# Shaping a minibinder against a carboxypeptidase regulatory-like domain

The target is a carboxypeptidase regulatory-like domain-containing protein from Pirellulaceae, possibly just one domain of it. Its site is a face of β-strands carrying both charged and hydrophobic side chains, bordered by loops. The binder is an 82-residue miniprotein of strands and helices.

Target sequence: MKLNQSIVSVAMIAALASSSVGCSGRDSTLGQVTGILKLDGEPVPNVSIEFFPIQGRPSLARTNAEGKFVAYYLPNQTGAVAGTHRLEYEFAQAGPDDVKFERPKRRGRKPTSELVMSPSEIEVVAGEDNVFDINLIEQ

Starting binder: RPRPRAGPRYTALAMKNEDALAQGAAESDDLVELLEDALAHVEAGGYTWVTLRMREDEDSPPEVYEVRGSAVARLLELYRRQ

This is the structural model for those sequences.
């Protein structure tokens, strides 16, 4: 019962998974980006996150009911370009189901507190799974 | 200093339910086309939640809406009547 047989089996499985994940031969410039968004230790659902690189196309994500997200670079391509990204967010609002979309009307004032992302910048490493724990905090 | 790229005017992320990560995405500069593509995801993939991002101005924040997958067909009909 040698460790070598287990290592070989694991390596073969990992190689197959790597081939499946790396469908495009030139997307080594993208890093996969996932994570969770929290406010006061609680997951925050229904938040749209934009990942703005210094150069290149931004990536987009949406938090689920557990505050988790996956970033999309293109409709059929997850990930983000390598490098530093500034993070921006927008809360999703309930959309109508039987009338056209209208712009939300402000109530003439902003909320009494303004939440910011922490970290407000992240580093994406190409060819890797980049996992971030992001918090909304008061300024 | 480079400015953030605005990207498409309209995007959609589709989920199996509110707990799921996005498993389908669409984009277009035309809202009717976006809703058609989102509806195709809903019908083919069984997605029950759709997040729609709508950007009118390149430098303005987007408006973001959460809709039920069942609402997408009704919204499409409303916008086709223009």
């Amino acid at each position: 019962m040698k460790l070598n047989q287990s290592i070989v089996s694991v390596a073969m499985i990992a190689a197959l998974a790597s081939s499946s994940v790396g469908c495009s031969g030139r997307d080594s410039t993208l890093g996969q980006v996932t994570g969770i968004l929290k406010l006061d230790g609680e997951p925050v659902p229904n938040v749209s996150i934009e990942f703005f690189p210094i150069q290149g196309r931004p990536s987009l994500a949406r938090t689920n009911a557990e505050g988790k997200f996956v970033a999309y670079y293109l409709p059929n391509q997850t990930g983000a370009v390598a490098g530093t990204h500034r993070l921006e967010y927008e809360f999703a609002q309930a959309g109508p189901d039987d009338v056209k979309f209208e712009r939300p009307k402000r109530r003439g004032r902003k909320p009494t507190s303004e939440l910011v992302m922490s970290p407000s910048e992240i580093e994406v490493v190409a060819g890797e799974d980049n996992v971030f724990d992001i918090n909304l905090i008061e300024q | 200093r480079p400015r953030p790229r605005a990207g498409p005017r309209y995007t959609a992320l589709a989920m199996k339910n509110e707990d799921a990560l996005a498993q389908g995405a669409a984009e277009s500069d035309d809202l009717v086309e976006l809703l058609e593509d989102a509806l195709a995801h809903v019908e083919a993939g069984g997605y029950t939640w759709v997040t729609l991002r709508m950007r009118e101005d390149e430098d303005s924040p987007p408006e973001v809406y959460e809709v039920r997958g069942s609402a997408v067909a009704r919204l499409l009909e409303l916008y086709r009547r223009q």

All structures here are predicted, and every binding outcome is computed from them rather than measured. Each round mutates the current lead, meaning the best design so far, and is judged against it.

## The second helix and the stretch after strand 1

Round 1 makes L78->A, which is predicted to diminish binding sharply. In the starting design, L78 reaches from the binder's second helix to the target's V99. Alanine is much shorter, and the variant finds no reliable placement on the target. That hydrophobic contact may help steady this particular design, which stays the current lead.

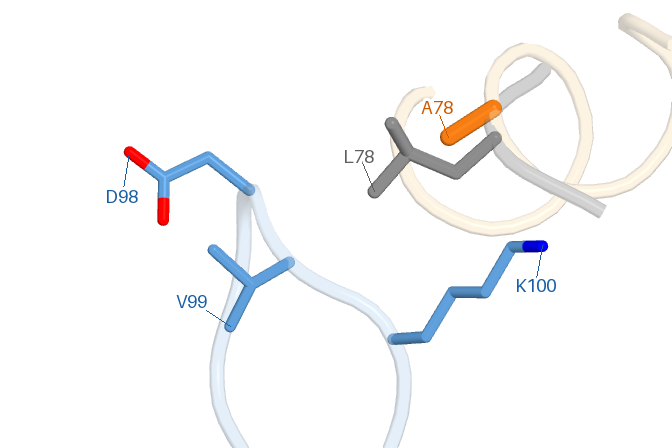
L78->A overlaid on the earlier pose near target D98, V99 and K100, with the old side chain gray, the new one orange and target residues blue. Each close-up shows one of several predicted models, with close polar atoms joined by dashes; the text follows the consensus of the predictions, so the two can differ.

Round 2, E18->Q, is also expected to diminish binding greatly. This binder loop residue only grazes target R62, N64 and A65, yet the variant's position becomes uncertain. Glutamine keeps the shape but drops the charge, so attraction to R62 could be involved, though the contacts are too faint to establish it.

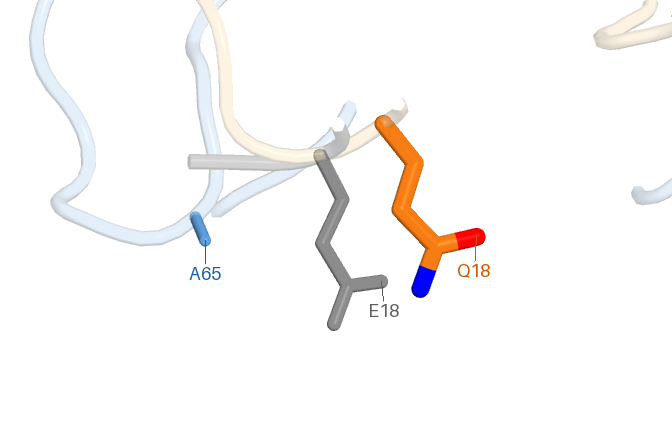
E18->Q beside target A65.

In round 3, D19->E is predicted to diminish binding. The binder's D19 makes a backbone hydrogen bond to target N64 and rests against A65, whereas the longer glutamate merely brushes N64. Nearby, binder L21 trades target K68 and F69 for V70. With the charge unchanged, the extra length probably unsettles the loop's fit.

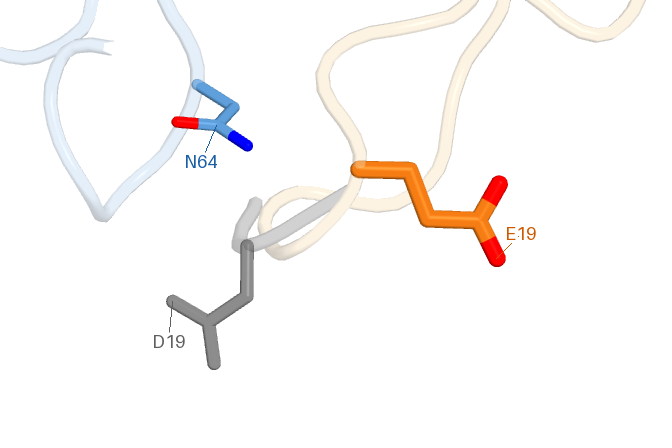
D19->E near target N64, with the old binder overlaid on the new pose.

Round 4 tries A25->H, and modelled binding diminishes. On binder strand 2, alanine lies against target Y72 and P75, and histidine adds L74. Farther off, however, binder E63 leaves target P104 and binder Y79 stops leaning on target F101. The ring may gain its local contact by nudging the whole binder.

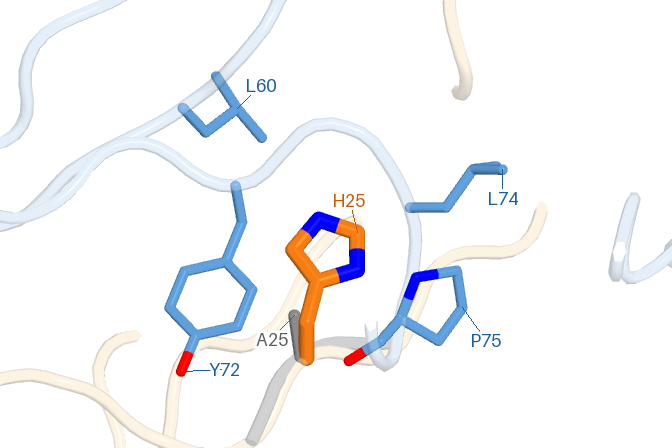
A25->H among target L60, Y72, L74 and P75, with the old binder overlaid on the new pose.

## The central strands and their flanking loops

Round 5 combines R53->N + R55->L, a pair predicted to diminish binding severely. Both arginines project from binder strand 3 and form salt bridges with target E50, while R53 also hydrogen-bonds to target S48 and lies along L60. No dependable complex emerges for the variant. Removing both positive charges opposite an acid is a likely cause, but the two mutations cannot be separated here.

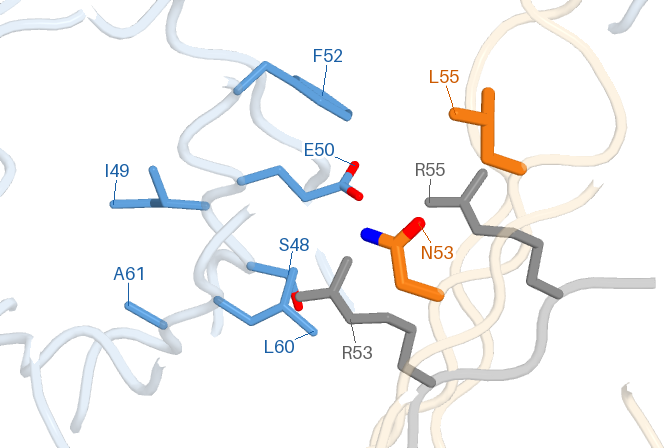
R53->N + R55->L facing target S48, E50, F52 and L60.

With L21->Q + E56->A in round 6, predicted binding diminishes steeply. Binder L21 had nestled against target K68 and F69, and binder E56 had formed a salt bridge with target R103. The variant has no settled pose. Either the more polar side chain at 21 or the missing charge at 56 could be responsible.

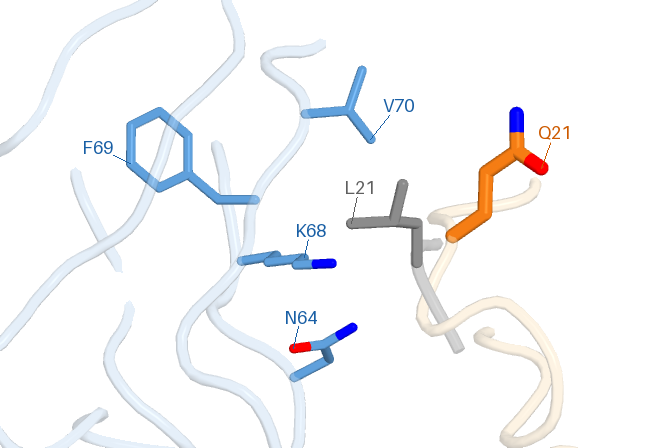
L21->Q overlaid on the earlier pose, near target N64, K68, F69 and V70.

Round 7 introduces P8->F, which is computed to diminish binding heavily. The proline, in the binder's N-terminal loop, only skims target R57, so its contacts do not explain why the variant cannot be placed reliably. Its ring may serve to restrain the backbone.

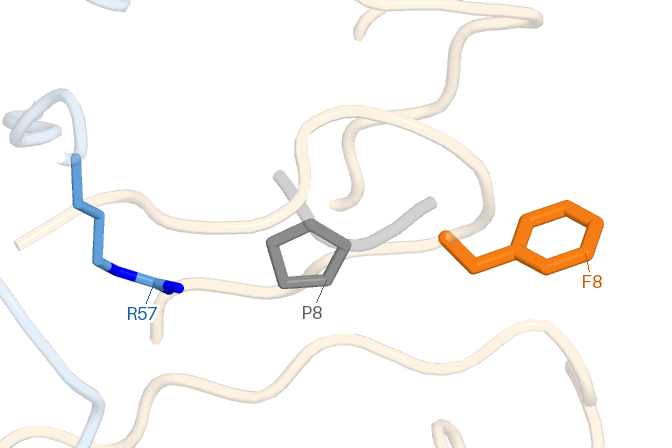
P8->F overlaid on the earlier pose, beside target R57.

Round 8 tests R53->K, and the prediction is greatly diminished binding. Lysine keeps the positive charge, but the complex is no longer modelled with confidence. Arginine's broad, flat guanidinium group can serve target E50 and S48 together, which lysine's single amino group would struggle to do. This fits round 5 and suggests that charge alone is insufficient here.

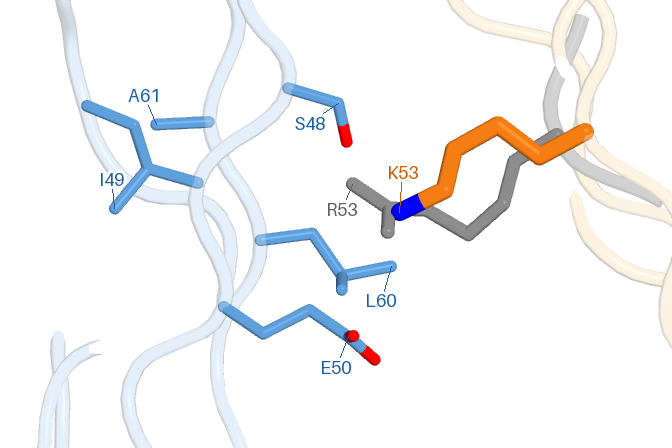
R53->K overlaid on the earlier pose, near target S48, E50 and L60.

In round 9, A22->P + V64->T is predicted to diminish binding drastically. Binder A22 makes a backbone hydrogen bond to target Y72. V64, on binder strand 4, sits against target S48, E90 and A92 and pairs its backbone with Q93. Proline lacks a backbone NH and threonine adds polarity to a packed spot, so either might explain the variant's uncertain placement.

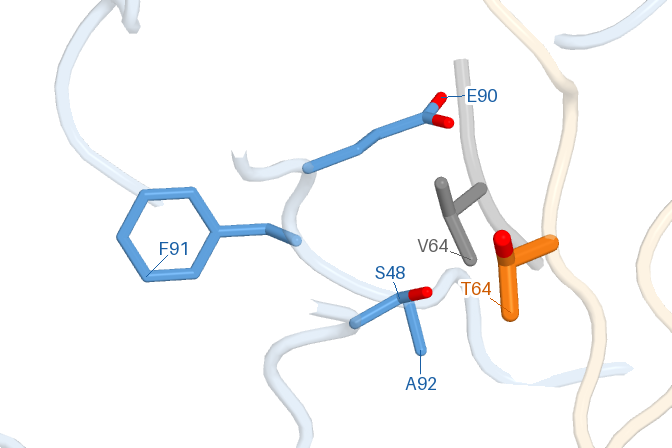
V64->T among target S48, E90, F91 and A92.

## In and around the binder's sheet

Round 10 brings A71->Y, with a large predicted fall in binding. From the second helix, alanine touches target D97, and tyrosine reaches D98 as well. Binder A25 gains a backbone hydrogen bond with target P75, but binder Y79 loses both its hydrogen bond and its packing with target F101, and binder E63 leaves P104. As in round 4, added bulk seems to cost contacts elsewhere.

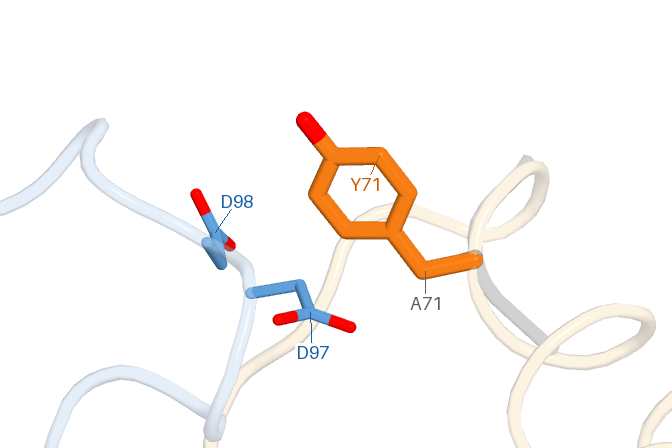
A71->Y near target D97 and D98, with the old binder overlaid on the new pose.

Round 11 pairs W49->E + R55->N and is expected to diminish binding substantially. On binder strand 3, W49 makes only glancing contact with target R62, while R55 bridges to target E50. The variant yields no trustworthy pose. Losing the salt bridge may matter, but so may losing a large aromatic that could support the binder's fold.

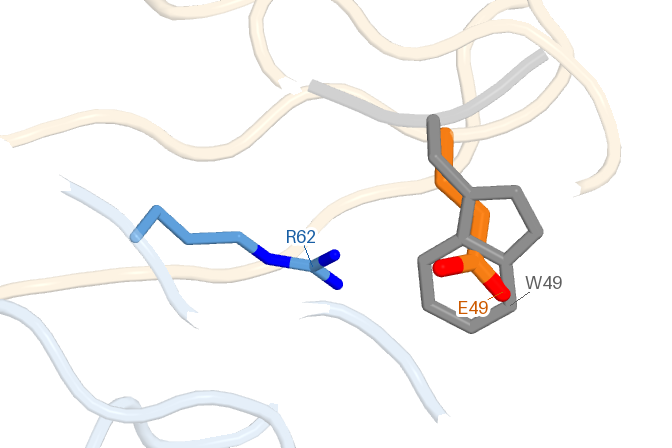
W49->E overlaid on the earlier pose, beside target R62.

M15->Q, in round 12, leaves predicted binding about the same. Methionine on binder strand 1 lies against target R62, and glutamine keeps that contact while adding a hydrogen bond. Binder E66 also gains one to target N46. New hydrogen bonds may only repay the cost of shedding water, and the current lead keeps its methionine.

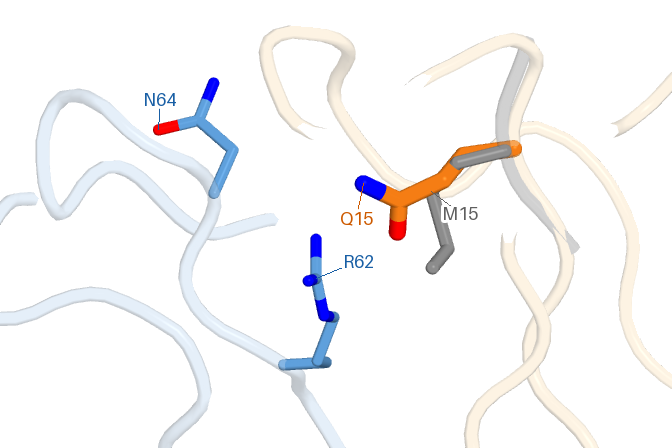
M15->Q next to target R62 and N64.

Round 13 makes A26->E, and computed binding diminishes dramatically. This alanine on binder strand 2 hardly reaches target P75, and the glutamate variant has no well-defined placement. So slight a contact leaves the cause unclear, although an acid beside the binder's own E27 could be unfavorable.

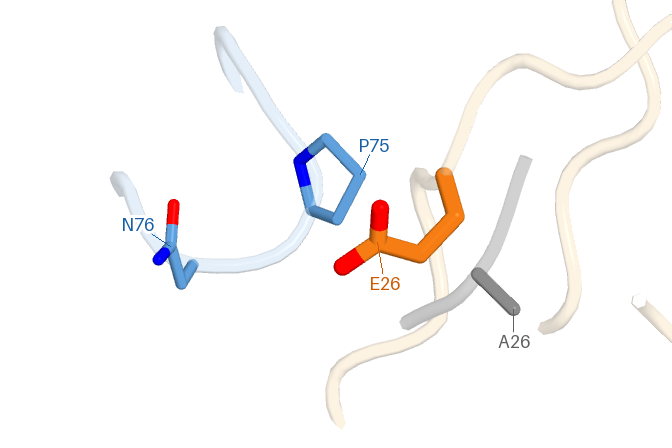
A26->E overlaid on the earlier pose, near target P75 and N76.

For round 14, V64->A is predicted to diminish binding strongly. Alanine could in principle keep the backbone pairing with target Q93, but it fills less of the space by S48, E90 and A92 and favors a strand less than valine does. The complex becomes uncertain. Valine's branched, nonpolar shape appears to matter, which is consistent with the threonine variant in round 9.

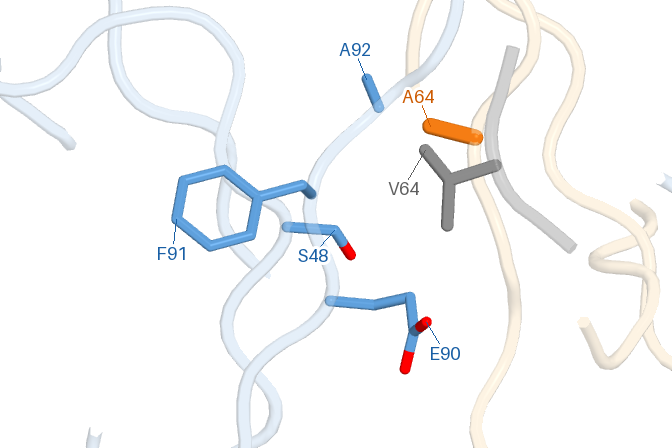
V64->A overlaid on the earlier pose, among target S48, E90, F91 and A92.

## The binder's loops

Round 15 tries E18->S, which is modelled to diminish binding by a wide margin. Again a residue with only faint contacts to target R62, N64 and A65 proves sensitive, leaving no convincing pose. Serine and glutamine differ in size but both lack the negative charge, which hints that the charge helps, whether across the interface or within the binder.

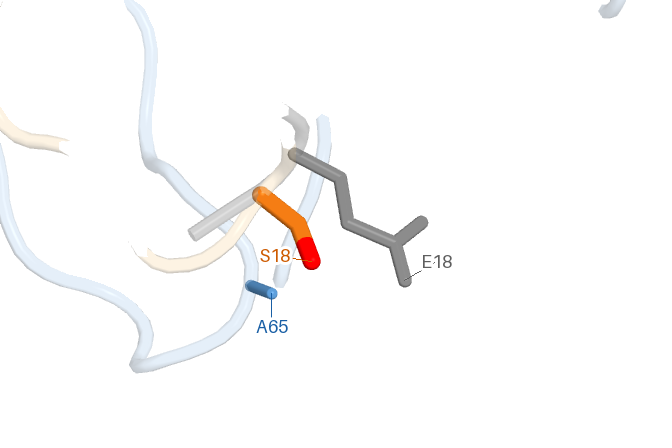
E18->S overlaid on the earlier pose, beside target A65.

Round 16 joins P61->R + L78->A, and together they are predicted to boost binding. In the loop before binder strand 4, proline had scarcely met target E90. Arginine forms a salt bridge with it and hydrogen-bonds to the backbone of target Y89. Binder A78 has no steady target contact, and binder L75 leaves target F101.

Since L78->A alone fared badly in round 1, the arginine appears to make the difference, perhaps by anchoring the binder well enough to spare the V99 contact. P61->R is not tested by itself. Both mutations pass into the new current lead.

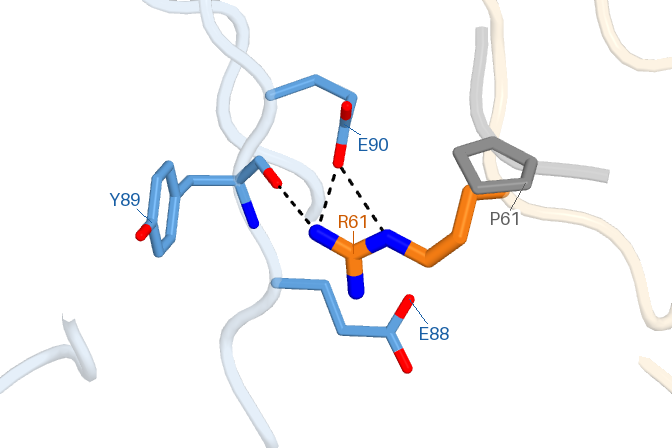
P61->R facing target E88, Y89 and E90.

In round 17, A6->N gives a predicted boost to binding. Alanine in the binder's N-terminal loop lightly touches target G56 and P58, and asparagine brushes R57 too. Binder L75 also regains target F101. These small shifts do not clearly explain the gain, though asparagine may suit the loop's conformation. The current lead now carries it.

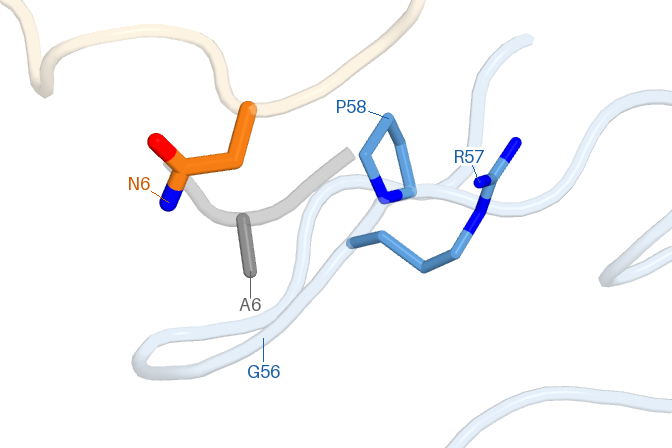
A6->N near target G56, R57 and P58.

Round 18 makes R3->P, which is predicted to boost binding. The binder's arginine had no consistent partner, while proline just reaches target R86. Removing a positive charge near that arginine may ease repulsion, and proline may stiffen the loop. The mutation is kept.

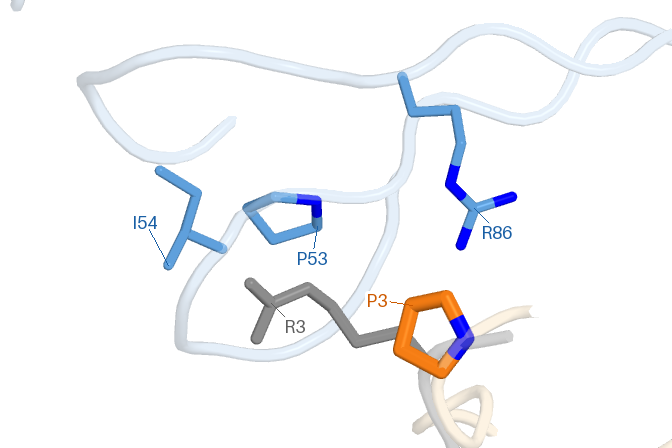
R3->P near target P53, I54 and R86.

## What this target wants from a binder

The best design overall carries R3->P + A6->N + P61->R + L78->A and is predicted to bind far better than the start.

Final binder: RPPPRNGPRYTALAMKNEDALAQGAAESDDLVELLEDALAHVEAGGYTWVTLRMREDEDSRPEVYEVRGSAVARLLEAYRRQ

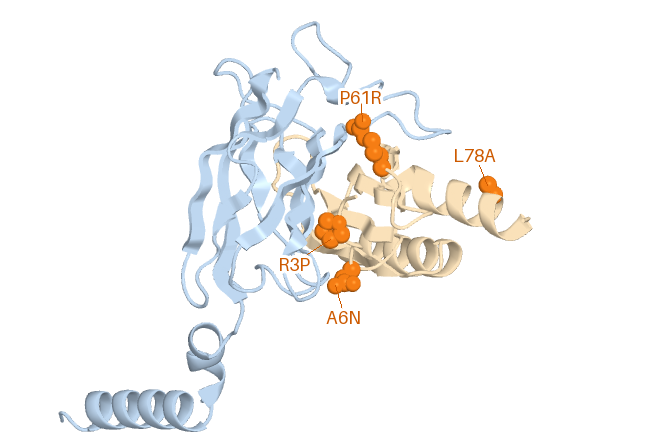
The whole final complex, with the target pale blue, the binder pale orange and the side chains that differ from the start as orange spheres.

The predictions favor arginines opposite the target's strand glutamates. Binder R53 and R55 meet target E50, R61 meets E90, and in the final model R5 meets E88. The evidence is clearest for R53, where even lysine falls short, and for R61. R55 is only ever changed alongside another residue, and R5 is untested.

They also favor strand pairing between binder V64 and E66 and the target's Q93 and G95, with a branched, nonpolar valine at 64. Binder E27 and E66 offer acids to target R57 and R62, while binder T11, L13 and L21 cover the surface around target L60, F69 and V70. Apart from V64, none of these is tested singly.

At the margins, the models prefer glutamate at binder 18, aspartate at 19, prolines at 3 and 8, and asparagine at 6. Position 15 accepts methionine or glutamine, and alanine at 78 is tolerated alongside R61. They disfavor the larger side chains tried at binder 25, 26 and 71, the loss of charge at 18, and a smaller side chain at 64. Whether these preferences hold in solution remains to be measured.